Q: The target is a sulfur transfer protein involved in thiamine biosynthesis, from Thermodesulfobacteriota.

Target sequence: MPIDLRCFATLAPLMPANAGAFPIAPGETALELVRRLDIPLEEIKLVFVNGAAASLDTVLADGDRVGIFPPVGGG

Starting minibinder: SAFVAAMSPAAKRRRWRRLLRMYGVKANQLAAVVKKAGGPQPVSRLSSSTKRAIKRLLDDIERIVDAFEVVRKS

Co-folded model of the target and the binder:
Amino acid sequence: MPIDLRCFATLAPLMPANAGAFPIAPGETALELVRRLDIPLEEIKLVFVNGAAASLDTVLADGDRVGIFPPVGGG
Amino acid sequence: SAFVAAMSPAAKRRRWRRLLRMYGVKANQLAAVVKKAGGPQPVSRLSSSTKRAIKRLLDDIERIVDAFEVVRKS
């Protein structure tokens, strides 16, 4: 049940090789996804699903476009 | 061409830092738009102007990230 996953900026090195068709379990939440990717919650500023901001308890669906955006300080 | 691909290490570091600062500005603007809209919510609940603002910021962020990847890989 794949999604199109993008990890931005300093998170890009954490992107799996199969990010463009990344498998998710039925009922998997954004929180469970970011934990499987080993992304600390403090490195997540925003999660977007299909063009809108999503909470971490959002359940992902087949074909979702998911973007994970880190905080990057001003200096 | 080959001379474009041979950017100095110092030039790469300066470009990388500038791109990260540009990303930070856009990511902060995106977060502000989301906060003004009431936080996370389905795209169907967003006004047309809010959707356009988000799309513009996402497009800007993707261009910055594409440029960042070119520098990282060069």
């Amino acid at each position: 049940m794949p999604i199109d996953l993008r990890c931005f900026a300093t998170l890009a090195p954490l992107m799996p090789a199969n990010a463009g068709a990344f498998p998710i379990a039925p009922g998997e939440t954004a929180l469970e996804l970011v934990r499987r990717l080993d992304i600390p919650l403090e490195e997540i500023k925003l999660v977007f699903v299909n063009g809108a901001a999503a909470s971490l308890d959002t359940v992902l669906a087949d074909g979702d476009r998911v973007g994970i955006f880190p905080p990057v300080g001003g200096g | 061409s080959a001379f474009v691909a041979a950017m100095s290490p110092a030039a790469k570091r300066r470009r990388w830092r500038r791109l990260l600062r540009m990303y930070g500005v856009k990511a902060n603007q995106l977060a502000a738009v989301v906060k003004k809209a009431g936080g996370p919510q389905p795209v169907s609940r967003l006004s047309s102007s809010t959707k356009r603002a988000i799309k513009r910021l996402l497009d800007d962020i993707e261009r910055i990230v594409d440029a960042f990847e070119v520098v990282r890989k060069s």

A: Every structure and change in binding described here is predicted, not measured.

Q: What does V to E at binder position 43 do?

A: It is predicted to bind worse, so the starting design remains the incumbent. V43 sits in a loop, grazing the target's N50 and A52. The glutamate variant cannot be placed reliably; a longer, charged side chain may fit poorly there.

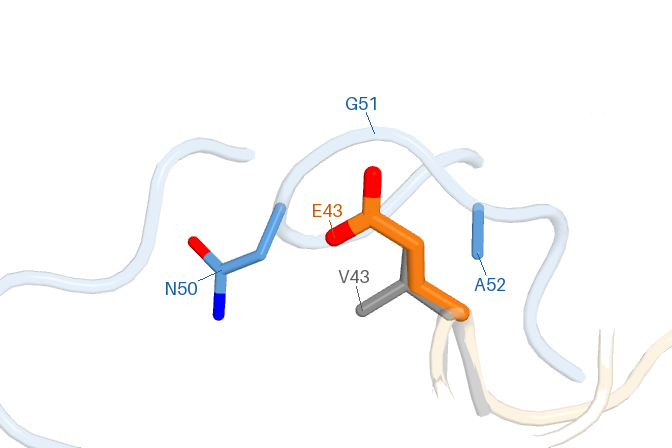
V to E at position 43, old side chain gray and new orange, with target N50, G51 and A52 in blue. These views use one predicted model apiece and draw its polar contacts as dashes; the description keeps to bonds found in a majority of the models.

Q: And P to S at position 40, in the same loop?

A: Predicted affinity is much lower. P40 rests against target A53 and A54, while the serine variant has no dependable modelled position. Proline probably supplies both a nonpolar surface and a rigid backbone.

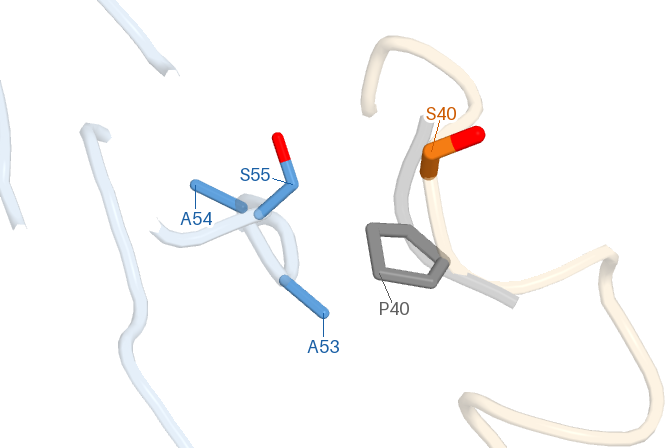
P to S at position 40, overlaid on the incumbent's pose, with target A53, A54 and S55.

Q: What about L to Q at position 30?

A: That is expected to hurt badly. L30, in the first helix, lies against the target's strand residues L46 and F48. Glutamine's contacts are uncertain, but burying a polar amide on this hydrophobic patch is probably costly.

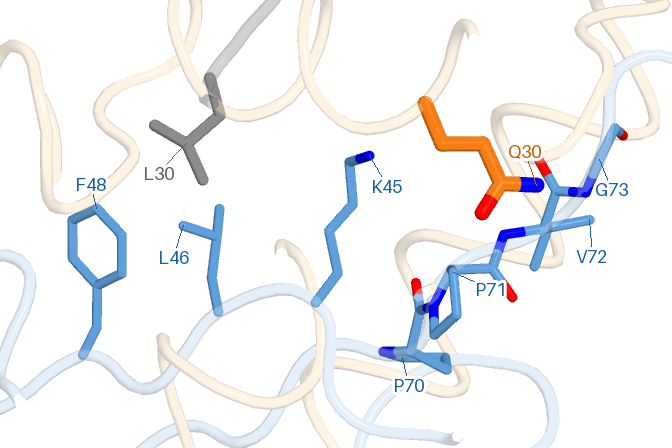
L to Q at position 30, overlaid on the incumbent's pose, near target L46 and F48.

Q: How does V to A at position 43 fare?

A: It is predicted to bind far better and becomes the incumbent. Alanine brushes target N50 and A52 just as valine does, so contacts do not explain the gain. Taken with glutamate, it suggests that a small side chain suits this spot.

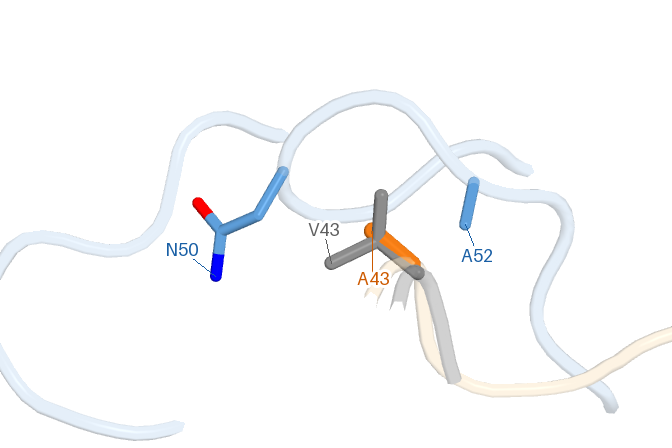
V to A at position 43, with target N50 and A52.

Q: The next step is Y to H at position 23. What happens?

A: By the model, binding is much less likely. From the first helix, Y23 presses on target A9, P70 and V72 and hydrogen bonds to the P70 backbone. Histidine yields no trustworthy arrangement; its shorter side chain may not span that site.

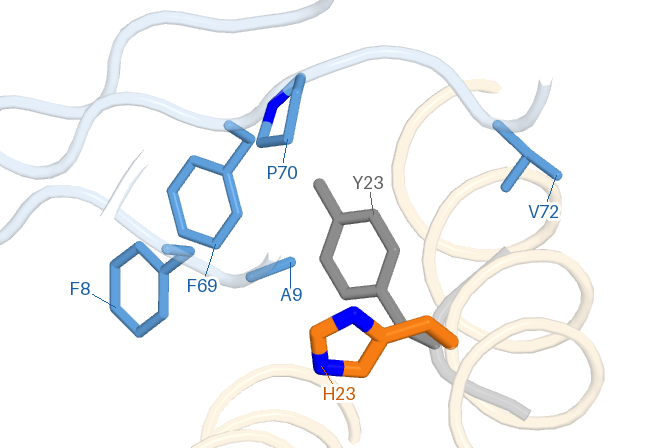
Y to H at position 23, overlaid on the incumbent's pose, near target A9, P70 and V72.

Q: What about P to E at position 40?

A: It is predicted to destabilize the complex greatly. The incumbent's proline lies across target A53, A54 and S55, and glutamate's placement is unresolved. As with serine, losing the rigid ring is a plausible cause.

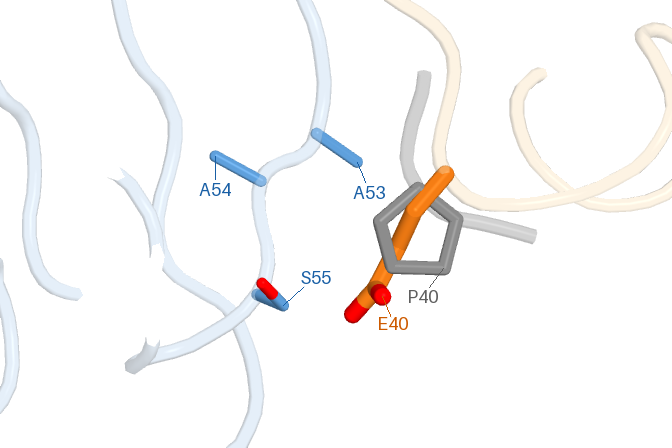
P to E at position 40, with target A53, A54 and S55.

Q: And Y to F at position 23?

A: Predicted affinity is far lower, and the model cannot settle how this variant sits. Phenylalanine keeps the ring but lacks the hydroxyl, which suggests that tyrosine's hydrogen bond to the target's P70 backbone matters alongside its packing.

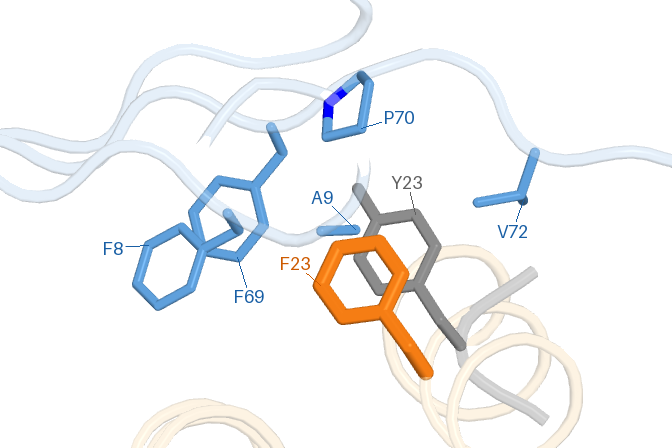
Y to F at position 23, near target A9, P70 and V72.

Q: What does V to S at position 65, in the second helix, do?

A: This substitution is expected to help greatly and is carried forward. Valine contacts target F8 and A9. Serine keeps the F8 contact and hydrogen bonds to the A9 backbone, probably satisfying a polar group that valine cannot. Binder E69 also gains contact with target A12.

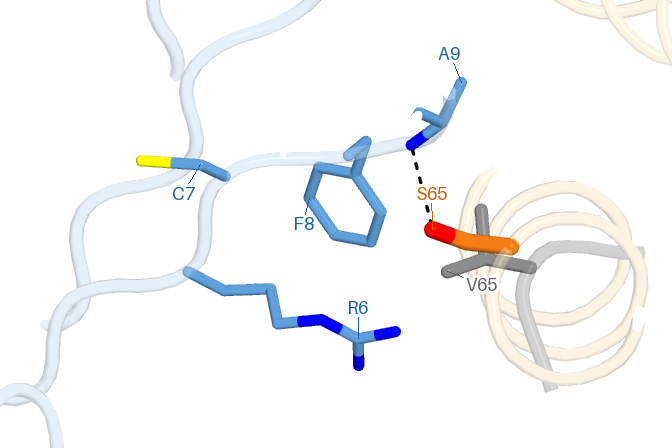
V to S at position 65, near target F8 and A9.

Q: How about L to R at the binder's position 46?

A: It is predicted to bind much worse. This loop leucine skims target G51 and A52; arginine skims A53 instead, and binder A27 loses contact with target K45. Such small shifts do not readily explain so large a drop.

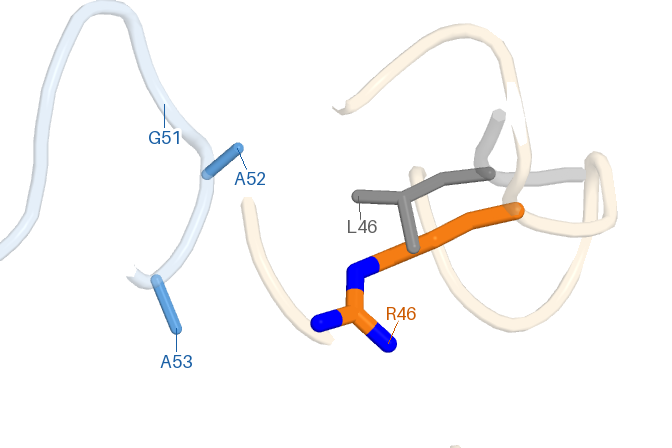
L to R at binder position 46, with target G51, A52 and A53.

Q: What if E to D at position 62 comes with S to D at position 65?

A: Predicted affinity is about the same, so the incumbent stays. D62 preserves the salt bridge to target R6, and D65 adds its own while retaining serine's contacts. Binder P40 gains target S55 and binder R72 hydrogen bonds to the target's A9 backbone, but binder E69 leaves target A12. Gains and losses may cancel.

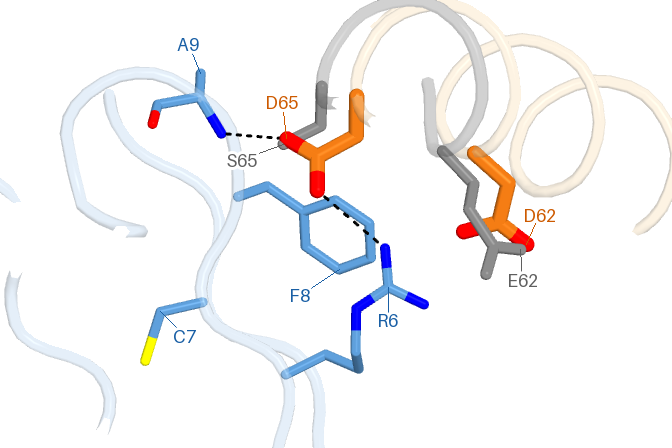
E to D at position 62 and S to D at position 65, near target R6, F8 and A9.

Q: And A to L at position 27 with F to M at position 68?

A: The pair is predicted to stabilize the complex, and both enter the incumbent. In the first helix, leucine keeps alanine's contact with target K45 and reaches P71. In the second, methionine meets target A9 as phenylalanine does. Binder N28 loses its hydrogen bond to target K45, and binder L30 its contact with target F69. Leucine's added nonpolar reach may contribute, but neither substitution can be credited alone.

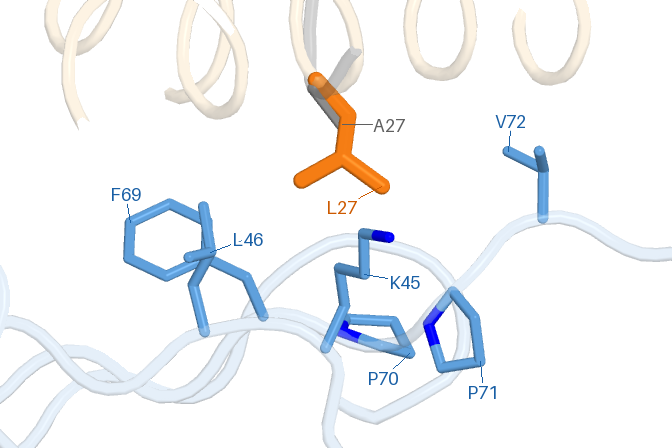
A to L at position 27, near target K45 and P71.

Q: What comes of L to N at position 20?

A: Predicted binding is essentially unchanged, and leucine stays. Here in the first helix it only grazes target T10 and V72, while asparagine grazes G73. The position appears peripheral.

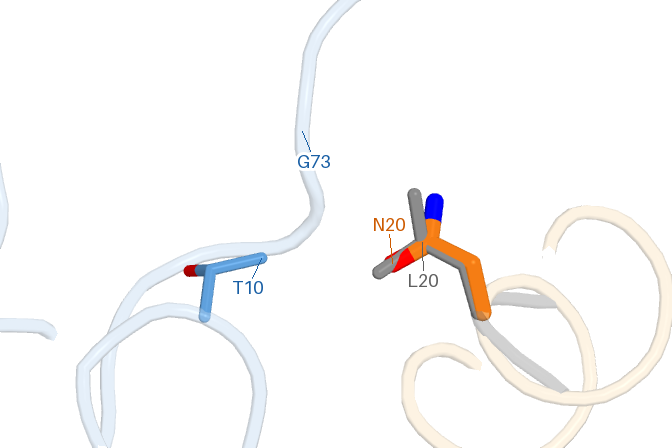
L to N at position 20, with target T10 and G73.

Q: This step pairs L to E at position 30 with E to I at position 62. How does it fare?

A: The variant is far less likely to bind, by the model, and has no reliable placement. A charge replaces the leucine facing target L46 and F48, and isoleucine cannot keep the salt bridge to target R6. Either could be responsible, though the glutamine result already marks position 30 as sensitive.

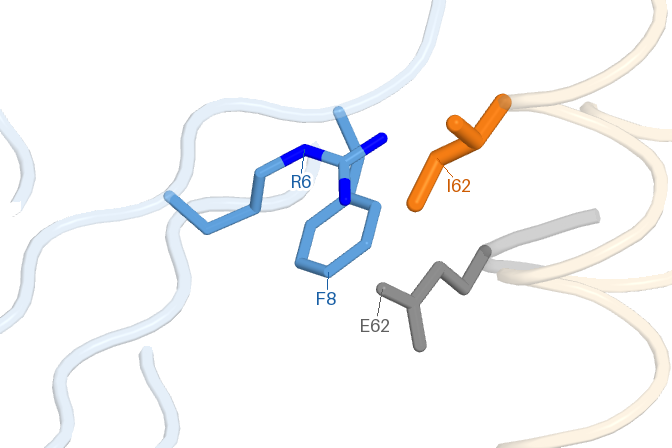
E to I at position 62, overlaid on the incumbent's pose, with target R6 and F8.

Q: What about A to M at position 31?

A: It is expected to make little difference and is not kept. Methionine reaches from the first helix to rest on target K45 and L46, which alanine scarcely meets. Ordering a flexible side chain may offset the extra packing.

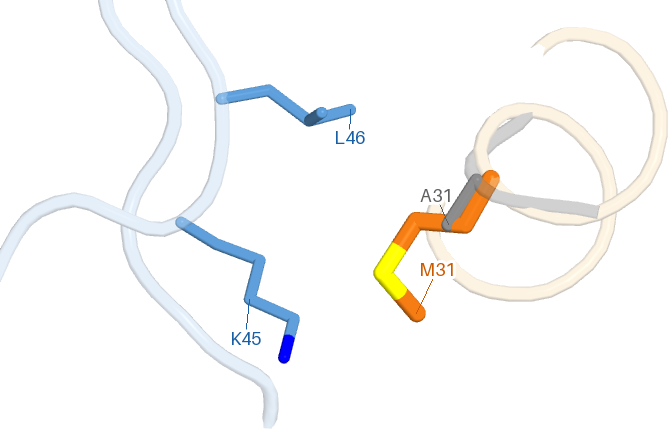
A to M at position 31, with target K45 and L46.

Q: And R to M at position 72?

A: Predicted affinity holds roughly level, so arginine remains. Both residues lean on target P13 from the second helix, suggesting that the charge is dispensable. Binder W16 gains target T10, and binder S65 and E69 form polar contacts with target R6, without evident benefit.

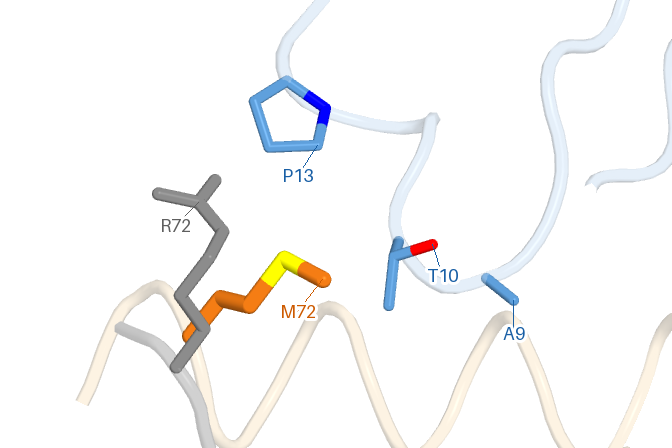
R to M at position 72, with target A9, T10 and P13.

Q: How does L to Y at position 27 turn out?

A: It is predicted to bind worse. Tyrosine keeps target K45 and trades P71 for L46, F69 and V72, while binder L30 regains target F69. Despite the broader contact, the bulky ring may fit less comfortably than leucine.

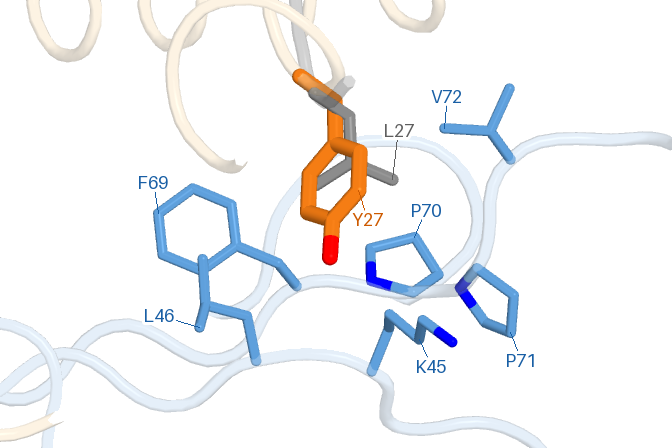
L to Y at position 27, near target K45, L46, F69, P71 and V72.

Q: What about L to I at position 58?

A: The predicted effect is about neutral, and the incumbent stands. Either isomer sits on target F48 and F69 from the second helix, so this aromatic patch seems to accept both shapes. Binder L30 and L46 also pick up target F69 and A52, respectively.

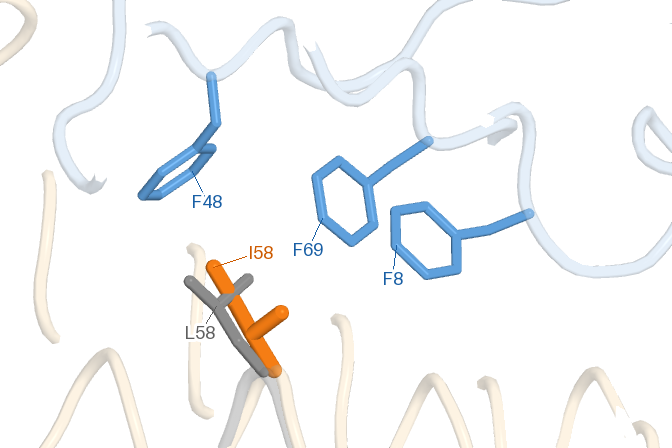
L to I at position 58, with target F8, F48 and F69.

Q: And Q to R at position 41 with D to N at position 66?

A: Predicted binding hardly moves, so neither is kept. Loop position 41 hydrogen bonds to target A53 backbone to backbone, which arginine preserves. In the second helix, D66's salt bridge to target R6 becomes a hydrogen bond from asparagine, which may be an adequate replacement.

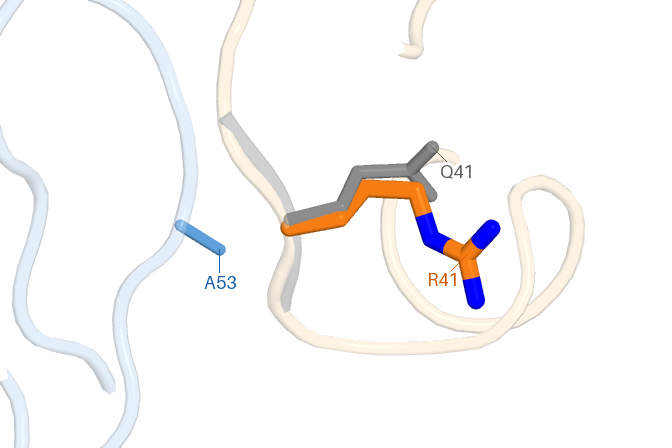
Q to R at position 41, with target A53.

Q: Which design is best overall?

A: It carries A43, S65, L27 and M68, and is predicted to bind far better than the start, with a confidently modelled interface.

Its sequence: SAFVAAMSPAAKRRRWRRLLRMYGVKLNQLAAVVKKAGGPQPASRLSSSTKRAIKRLLDDIERISDAMEVVRKS

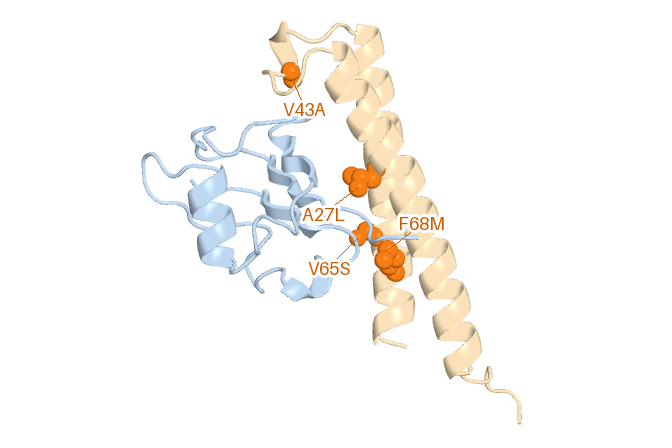
The final complex, target pale blue and binder pale orange, with side chains that differ from the start as orange spheres.

Q: What does this target want from a binder?

A: The predictions favor aliphatic side chains at binder positions 30, 34, 54, 58 and 61, covering the target's F8, L46, F48 and F69, although only 30 and 58 are varied here. Around that core they favor Y23 and S65 for hydrogen bonds to the target backbone, proline at 40 and a small alanine at 43. L27 and M68 are favored as a pair, and acidic residues at 62 and 66 partner target R6. Positions 20, 31 and 72 appear more tolerant.

They disfavor a polar residue at binder position 30, histidine or phenylalanine at 23, serine or glutamate at 40, glutamate at 43, arginine at 46 and tyrosine at 27. Extra contacts alone do not reliably raise predicted affinity.